# Nanobody design against a Hymenobacter alpha/beta hydrolase

Target, an alpha/beta hydrolase from Hymenobacter: MPDQHTTMVVASNDWGNMSYSLYQARVLATAGYRVLLFDYRGFGHSAAFAINPNQLYYPEFATDLGTALAEARRQSPRQRVGIIGFSMGTILGAKVAATTRCDFLITDSYLADPQALVAYYQRVRPERPLTLPADAATYTSVAPRVSCPWLFIAGTEDKAASPTDSLTTAHAARKGQRREVLVVPCGHLGDMEKLTEK

Starting nanobody, numbered sequentially along the chain: QVQLQESGGGLVQAGGSLRLSCAASGRTSSINSMGWFRQAPGTEREFVAAIARFFGFTYYADSVKGRFTISIDKAKNTVYLQMNSLKPEDTAVYYCAAVEVIEDNDVKVYWGQGTQVTVSS

Co-folded model of the target and the binder:
């Protein structure tokens, strides 16, 4: 039977555009996972919140993800309940998994170093610099505290979030932390990535 | 060095089934993940399925979901692709791929030589 004992809360990278999240949810549901979607504050029918499109993430989004995770657990009290995060959502997923009961974390295109991403975008698109919230200064303390099983999915053609971020973080696992990297050598794993280009 | 050998391809009627195998040999202890890709004439190689070695997490292309199942036998270092409800559009050369993590967290991708699957209507 499909794994009906697993619920995934999706930490999307797609601010105000549910198409990517709905595609991911359908893929995961077809694979037999139960999937919960939600809108971060400032998007959809969620509470109003001023968004700067050049800021990578907001700490408030991690609060919203934590709330969604608690709701998923309430709806599925006998199931494993965890997070799957994509790109920016990997930051939020790691932050929540580091501070809240989370049965597993899956990150696709994990961002280990938001500061390095800012520097990268400053070089390749200086006209629209990427900014970070103040709490990014402590982000390096997050990964060591993620103790739930952690699967990294990384694509060899990903220029912004190379497999190195995932591999290095997985290899830094402490005793008792189980981490695995699935590195995929291109193309059709990127079906989800192609949808984000629109 | 890792060598991959696919088998199990062939000719089958639409609606039929095939099981592909891919045996890994050589330096297999550093293999991180294995998967299947396919390529039809005149097209780009496309992803079919992948499996995480330790968690058993499986991931599928949308076009094969519900019909194909990837699995692994760690003792034999062999990954399988069970293909059910085959359609003519599944006709392709199927390639096994393995990803090795080497020193300094670099990755190396190995490919098999491919096995032909032909689905007739």
């Amino acid at each position: 039977m499909p794994d009906q004992h697993t619920t995934m809360v999706v930490a999307s990278n797609d601010w105000g555009n549910m198409s990517y999240s709905l595609y991911q949810a359908r893929v995961l549901a077809t694979a037999g996972y139960r999937v919960l979607l939600f809108d971060y504050r400032g998007f959809g029918h969620s509470a109003a919140f001023a968004i700067n499109p050049n800021q990578l993430y907001y700490p408030e989004f991690a609060t919203d993800l934590g709330t969604a995770l608690a709701e998923a657990r309430r709806q599925s009290p006998r199931q494993r309940v965890g997070i799957i995060g994509f790109s920016m959502g990997t930051i939020l997923g790691a932050k929540v998994a580091a501070t809240t009961r989370c049965d597993f974390l899956i990150t696709d295109s994990y961002l280990a170093d938001p500061q390095a991403l800012v520097a990268y975008y400053q070089r390749v698109r200086p006209e629209r610099p990427l900014t970070l919230p103040a709490d990014a200064a402590t982000y390096t303390s997050v990964a060591p505290r993620v103790s739930c099983p952690w699967l990294f999915i990384a694509g060899t053609e990903d220029k912004a979030a190379s497999p190195t971020d995932s591999l290095t973080t997985a290899h830094a696992a402490r005793k008792g932390q189980r981490r695995e990297v699935l590195v995929v050598p291109c193309g059709h794993l990127g079906d989800m990535e192609k949808l984000t280009e629109k | 060095q890792v060598q991959l050998q696919e088998s199990g391809g062939g000719l089958v009627q639409a609606g039929g089934s095939l099981r592909l195998s891919c045996a890994a040999s050589g330096r297999t202890s550093s293999i991180n993940s294995m998967g299947w890709f396919r390529q039809a004439p005149g097209t780009e190689r496309e992803f079919v399925a992948a499996i995480a070695r330790f968690f058993g997490f499986t991931y599928y292309a949308d076009s094969v979901k519900g019909r194909f199942t990837i699995s692994i036998d760690k003792a034999k270092n062999t990954v399988y692709l069970q293909m059910n409800s085959l359609k003519p559009e599944d006709t392709a050369v199927y390639y096994c791929a393995a990803v090795e993590v080497i020193e300094d967290n670099d990755v190396k991708v190995y490919w098999g030589q491919g096995t032909q699957v032909t689905v007739s209507s």

All structures and binding changes described here are computational predictions, not experimental observations.

## The CDR loops

The first design changes the binder's S to T at position 33 in CDR1, plus R to K at position 53 and Y to W at position 59 in CDR2. It is predicted to bind worse than the starting nanobody, which remains the reference, meaning the best design so far. Neither is placed reliably on the target, so contacts cannot explain the difference.

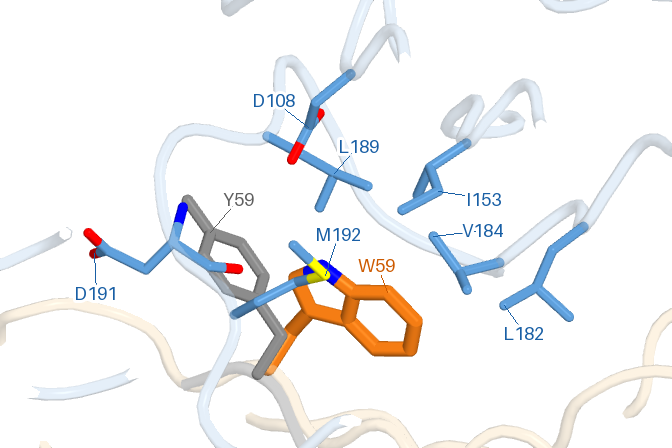
Y to W at position 59 near target I153, L182 and V184, with the old binder laid onto the new pose (old side chain gray, new orange, target residues blue). The close-ups each come from a single predicted structure, whose polar contacts are dashed; some don't hold up in repeat predictions, and the text doesn't count them.

With F to L at position 55 in CDR2 and N to W at position 105 in CDR3, computed binding goes down. One loop loses an aromatic ring and the other gains a bulky one, but there is no dependable pose in which to judge either.

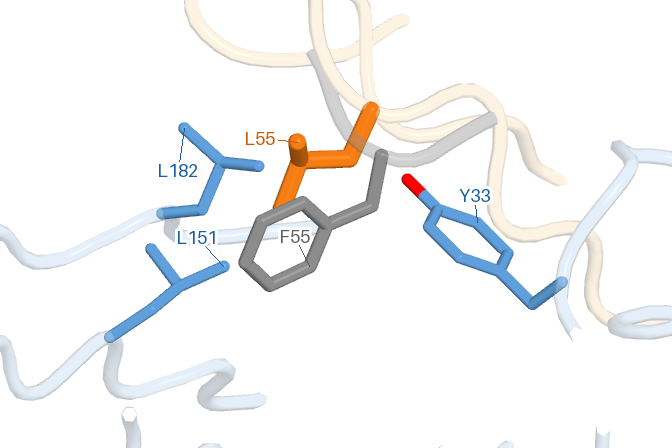
F to L at position 55 near target Y33, L151 and L182, with the old binder overlaid on the new pose.

Changing F to M at position 55 and F to N at position 57 is expected to reduce affinity. These CDR2 rings give way to a flexible side chain and a small polar one, and the binding mode stays unresolved.

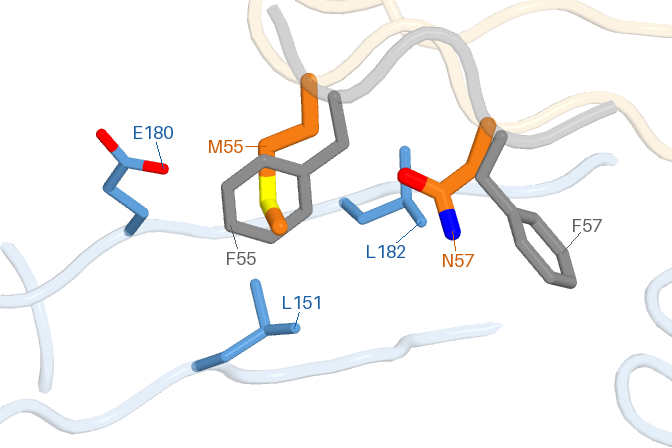
F to M at position 55 and F to N at position 57 near target L151, E180 and L182, with the old binder overlaid on the new pose.

Pairing S to E at position 33 with F to W at position 54 is predicted to be harmful. CDR1 gains a negative charge and CDR2 a larger ring, though what either would touch is uncertain.

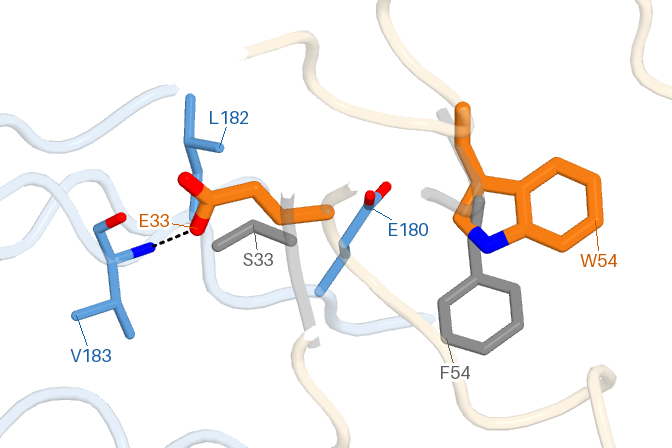
S to E at position 33 and F to W at position 54, with target E180, L182 and V183.

## CDR3 and the neighboring loops

A design with V to L at position 101 and N to A at position 105, both in CDR3, is predicted to bind far better. The previously unsettled binder now takes a well-defined pose. Its L101 rests against target A170 and H171 on a helix and V181 on a strand, while its A105 meets target T164 on the helix. Leucine's extra reach may bridge helix and strand, and alanine may fit where space is tight, but their effects cannot be separated. This design becomes the reference.

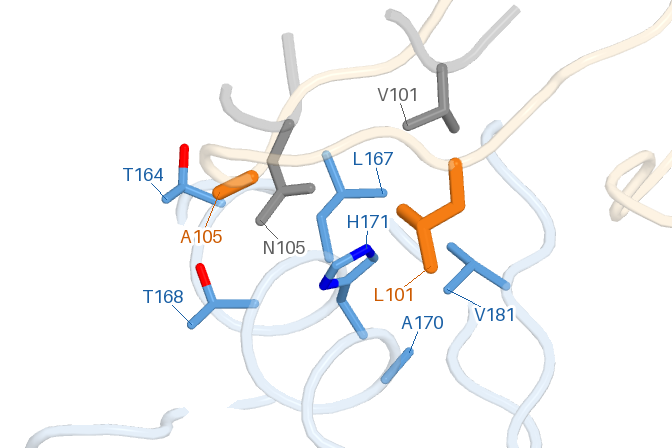
V to L at position 101 and N to A at position 105, with target T164, A170, H171 and V181.

Computed binding goes down sharply with S to R at position 33 and F to Y at position 54. In the reference, binder S33 grazes target V181 and L182, while binder F54 lies against target R178 and E180 and makes a backbone hydrogen bond to the latter. The variant loses its defined pose, perhaps because arginine crowds the strand or the added hydroxyl fits poorly.

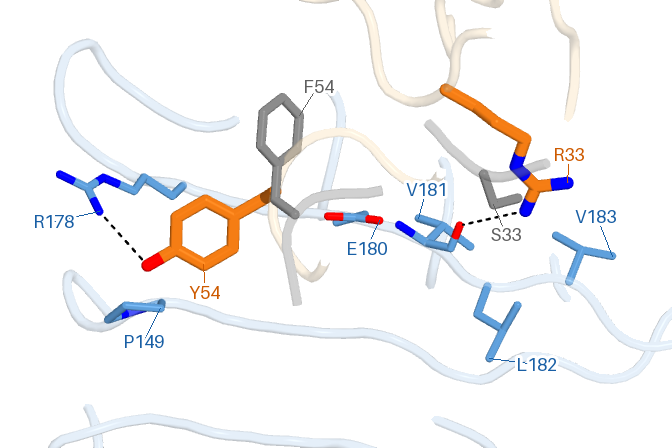
S to R at position 33 and F to Y at position 54, with target R178, E180, V181 and L182.

After S to T at position 33 and L to F at position 101, the nanobody is much less likely to bind, by the model. No reliable placement remains. A rigid ring may not fit where leucine sits among target A170, H171 and V181, although the threonine could also contribute.

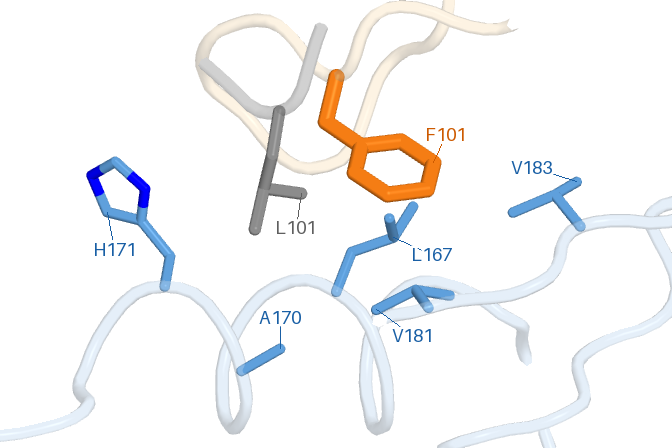
L to F at position 101, with target L167, A170, H171 and V181.

Combining I to V at position 51, L to F at position 101 and A to E at position 105 is expected to reduce affinity greatly. Binder I51 in CDR2 only brushes target L182, so the CDR3 replacements seem likelier reasons for the pose becoming uncertain. They repeat the ring at position 101 and put a longer, charged side chain where alanine meets target T164.

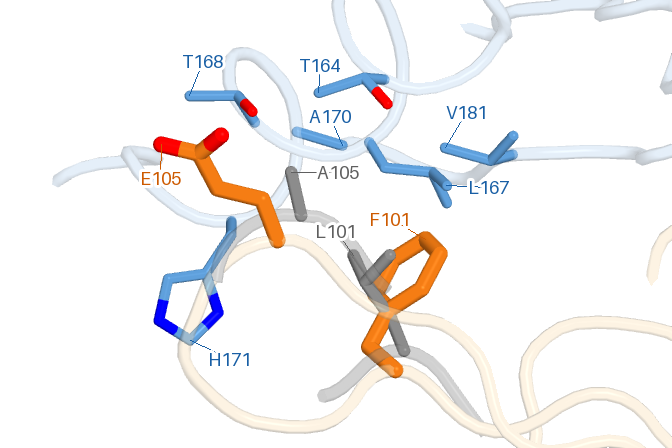
L to F at position 101 and A to E at position 105, with target T164, T168, H171 and V181.

## CDR2 and the target's strands

With R to V at position 53 and F to W at position 54, computed binding goes up. Binder R53 makes a backbone hydrogen bond to target E180, whereas V53 touches that residue only lightly. Binder W54 keeps phenylalanine's backbone bond to target E180 and its contact with R178, and now reaches target M1 and P149. Elsewhere, binder A52 moves from target E180 to L182, and binder Y59 gains contact with target P185 and a hydrogen bond to K194. Binder N32 and V107 lose their packing against target E180 and L167, respectively.

The broader ring plausibly covers more surface. However, it also appears in an earlier, unfavorable design alongside E33, so any benefit may depend on context. Both replacements join the reference.

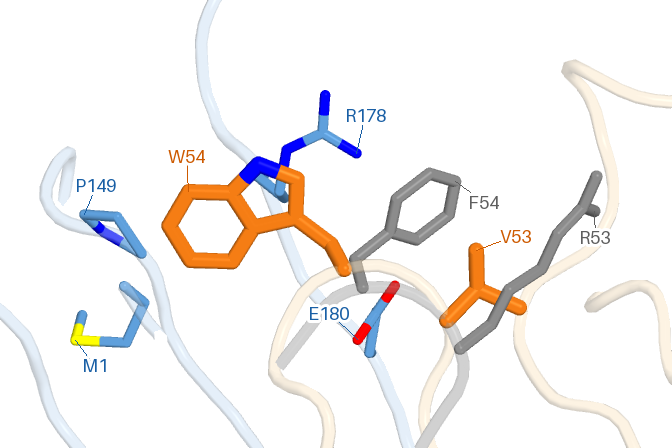
R to V at position 53 and F to W at position 54, with target M1, P149, R178 and E180.

Changing F to K at position 55 and Y to S at position 59 is predicted to be very harmful. Binder F55 nestles among target F104, P149, W150, L151 and E180, and binder Y59 covers target V184, P185, D191 and K194. The variant cannot be placed with confidence. Lysine probably suits the largely nonpolar patch poorly, and serine seems too short to replace tyrosine's contacts.

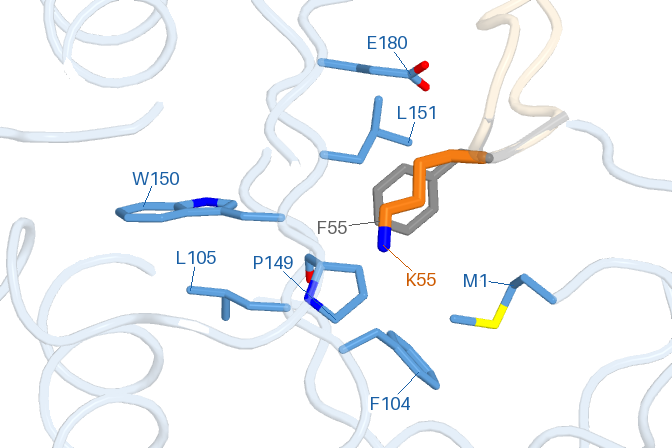
F to K at position 55 near target F104, P149, W150 and L151, with the variant overlaid on the reference pose.

A design carrying F to Y at position 55, F to V at position 57 and E to N at position 103 is predicted to bind far worse. In the reference, binder F57 contacts target Y33, I106 and L151, and binder E103 in CDR3 leans on target H171. Burying a hydroxyl, shrinking a hydrophobic side chain or disturbing the helix contact could each account for the loss of a clear pose.

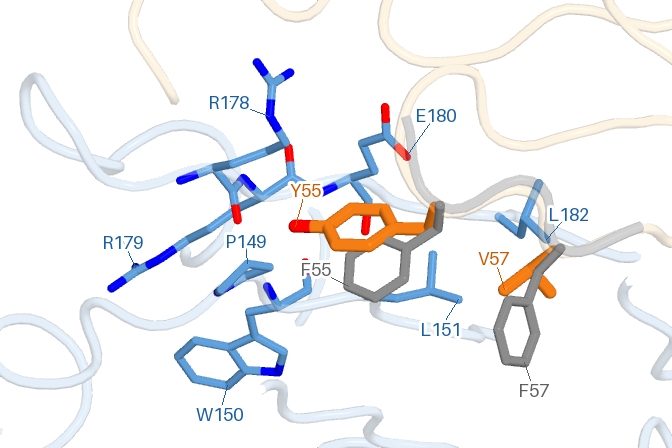
F to Y at position 55 and F to V at position 57 near target P149, L151 and E180, with the variant overlaid on the reference pose.

Together, S to V at position 33 and T to P at position 58 are predicted to be harmless, leaving binding about the same. Binder V33 sits more fully against target L182 than serine does, while P58 gives up threonine's faint contact with target L195. The pose shifts, bringing binder N32 and A52 against target E180 as binder F55 loses its packing there. Binder Y59 also loses its contact with target P185 and its bond to K194. Gains and losses may cancel, and the reference is unchanged.

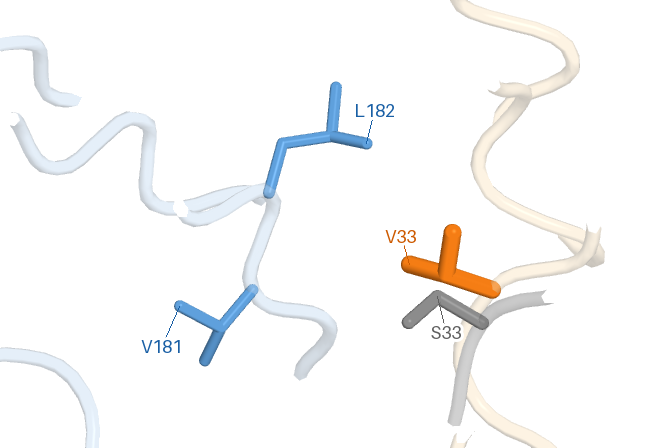
S to V at position 33, with target V181 and L182.

Computed binding drops steeply with W to E at position 54 and F to Y at position 57. Glutamate removes the ring that spans target M1, P149 and R178, and tyrosine adds a polar group where phenylalanine meets target Y33, I106 and L151. The pose becomes uncertain, suggesting that any attraction to target R178 cannot make up for disrupted nonpolar packing.

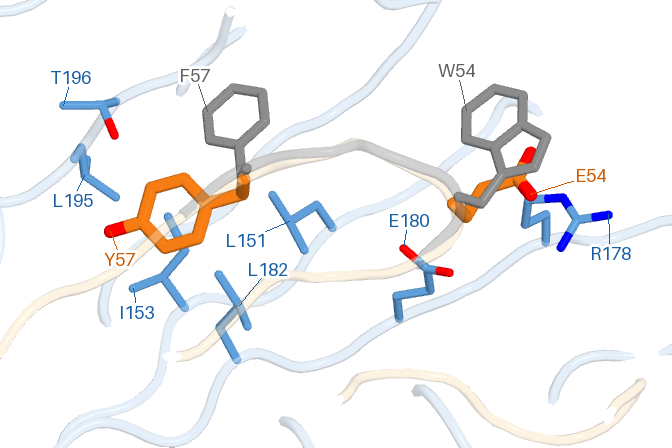
W to E at position 54 and F to Y at position 57 near target L151, I153, R178 and E180, with the variant overlaid on the reference pose.

By the model, F to E at position 55 with F to N at position 57 makes binding much less likely. Both phenylalanines touch target L151 and its hydrophobic neighbors, and no settled pose survives their replacement. Polar groups are probably costly to bury here, and target E180 may repel the new glutamate.

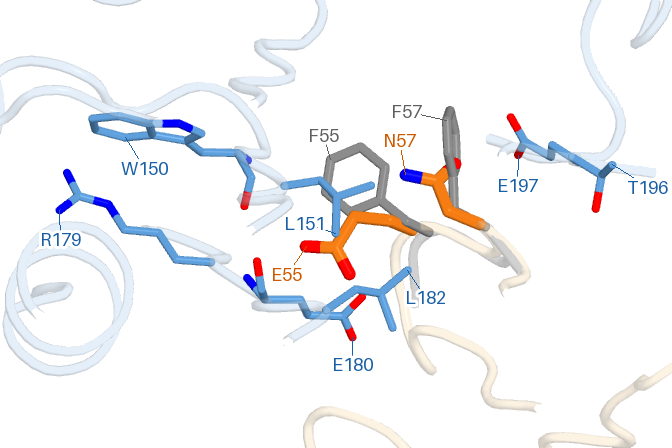
F to E at position 55 and F to N at position 57 near target W150, L151 and E180, with the variant overlaid on the reference pose.

## The loops around target V181

The combination of N to S at position 32, T to P at position 58 and V to W at position 109 is expected to enhance affinity. In CDR1, S32 preserves asparagine's hydrogen bond to the backbone of target V181. In CDR3, W109 reaches target V183, whereas valine has no lasting contact. Binder P58 again lets go of target L195.

As the pose shifts, binder S33 settles against target L182, the binder's framework residue F47 meets target V184, and binder A52 moves from target L182 to L151. Binder Y59 loses its contact with target P185 and its bond to K194. The added tryptophan contact is a plausible source of the gain, though no design isolates it. All three replacements enter the reference.

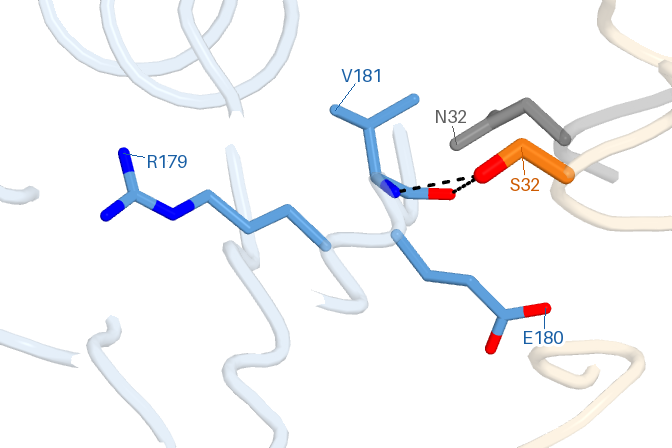
N to S at position 32, with target R179, E180 and V181.

With F to R at position 55, L to I at position 101 and A to E at position 105, the nanobody is predicted to bind far worse. Its placement is no longer reliable. Charges arrive where binder F55 fills a mostly nonpolar patch and binder A105 meets target T164 and T168. Isoleucine, which branches nearer the backbone, may also fail to match leucine's fit against target L167, A170, H171 and V181. The reference stays as it is.

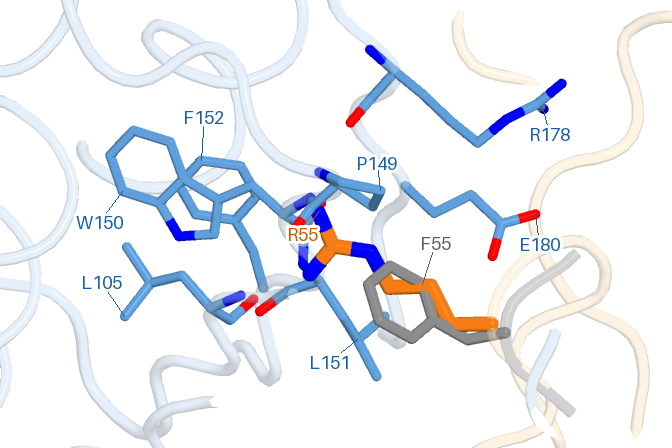
F to R at position 55 near target P149, W150, L151 and E180, with the variant overlaid on the reference pose.

## The whole interface

The best design overall carries S32, V53, W54, P58, L101, A105 and W109, and is predicted to bind far better than the start, with a confidently modelled interface.

Its sequence: QVQLQESGGGLVQAGGSLRLSCAASGRTSSISSMGWFRQAPGTEREFVAAIAVWFGFPYYADSVKGRFTISIDKAKNTVYLQMNSLKPEDTAVYYCAAVELIEDADVKWYWGQGTQVTVSS

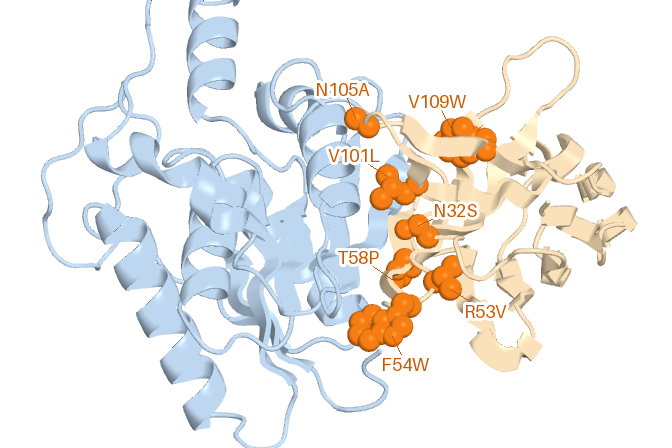
The final complex, with the target pale blue, the binder pale orange and side chains that differ from the start as orange spheres.

The predictions favor an aromatic CDR2 spread over the target's strands and nearby loops. Binder W54 covers target M1, P149 and R178, and binder F55 lies against target F104, W150 and L151. Binder F57 reaches a hydrophobic cluster including target M8, L28, I106 and I153, while binder Y59 meets target I153, L182, V184 and C186. Hydrogen bonds appear to align the loops: the backbone of binder positions 53 to 55 bonds to target E180, and binder S32 and S33 bond to the backbone of target V181.

In CDR3, the predictions favor leucine at position 101 between helix and strand, a small side chain at 105 against the helix, and probably a large ring at 109 on target V183. They disfavor designs that replace binder F55, F57, Y59 or L101, even with similar residues, that put charge at 33, 54 or 105, or that add bulk at 105. Because every replacement is tested alongside others, these preferences for individual positions remain inferences.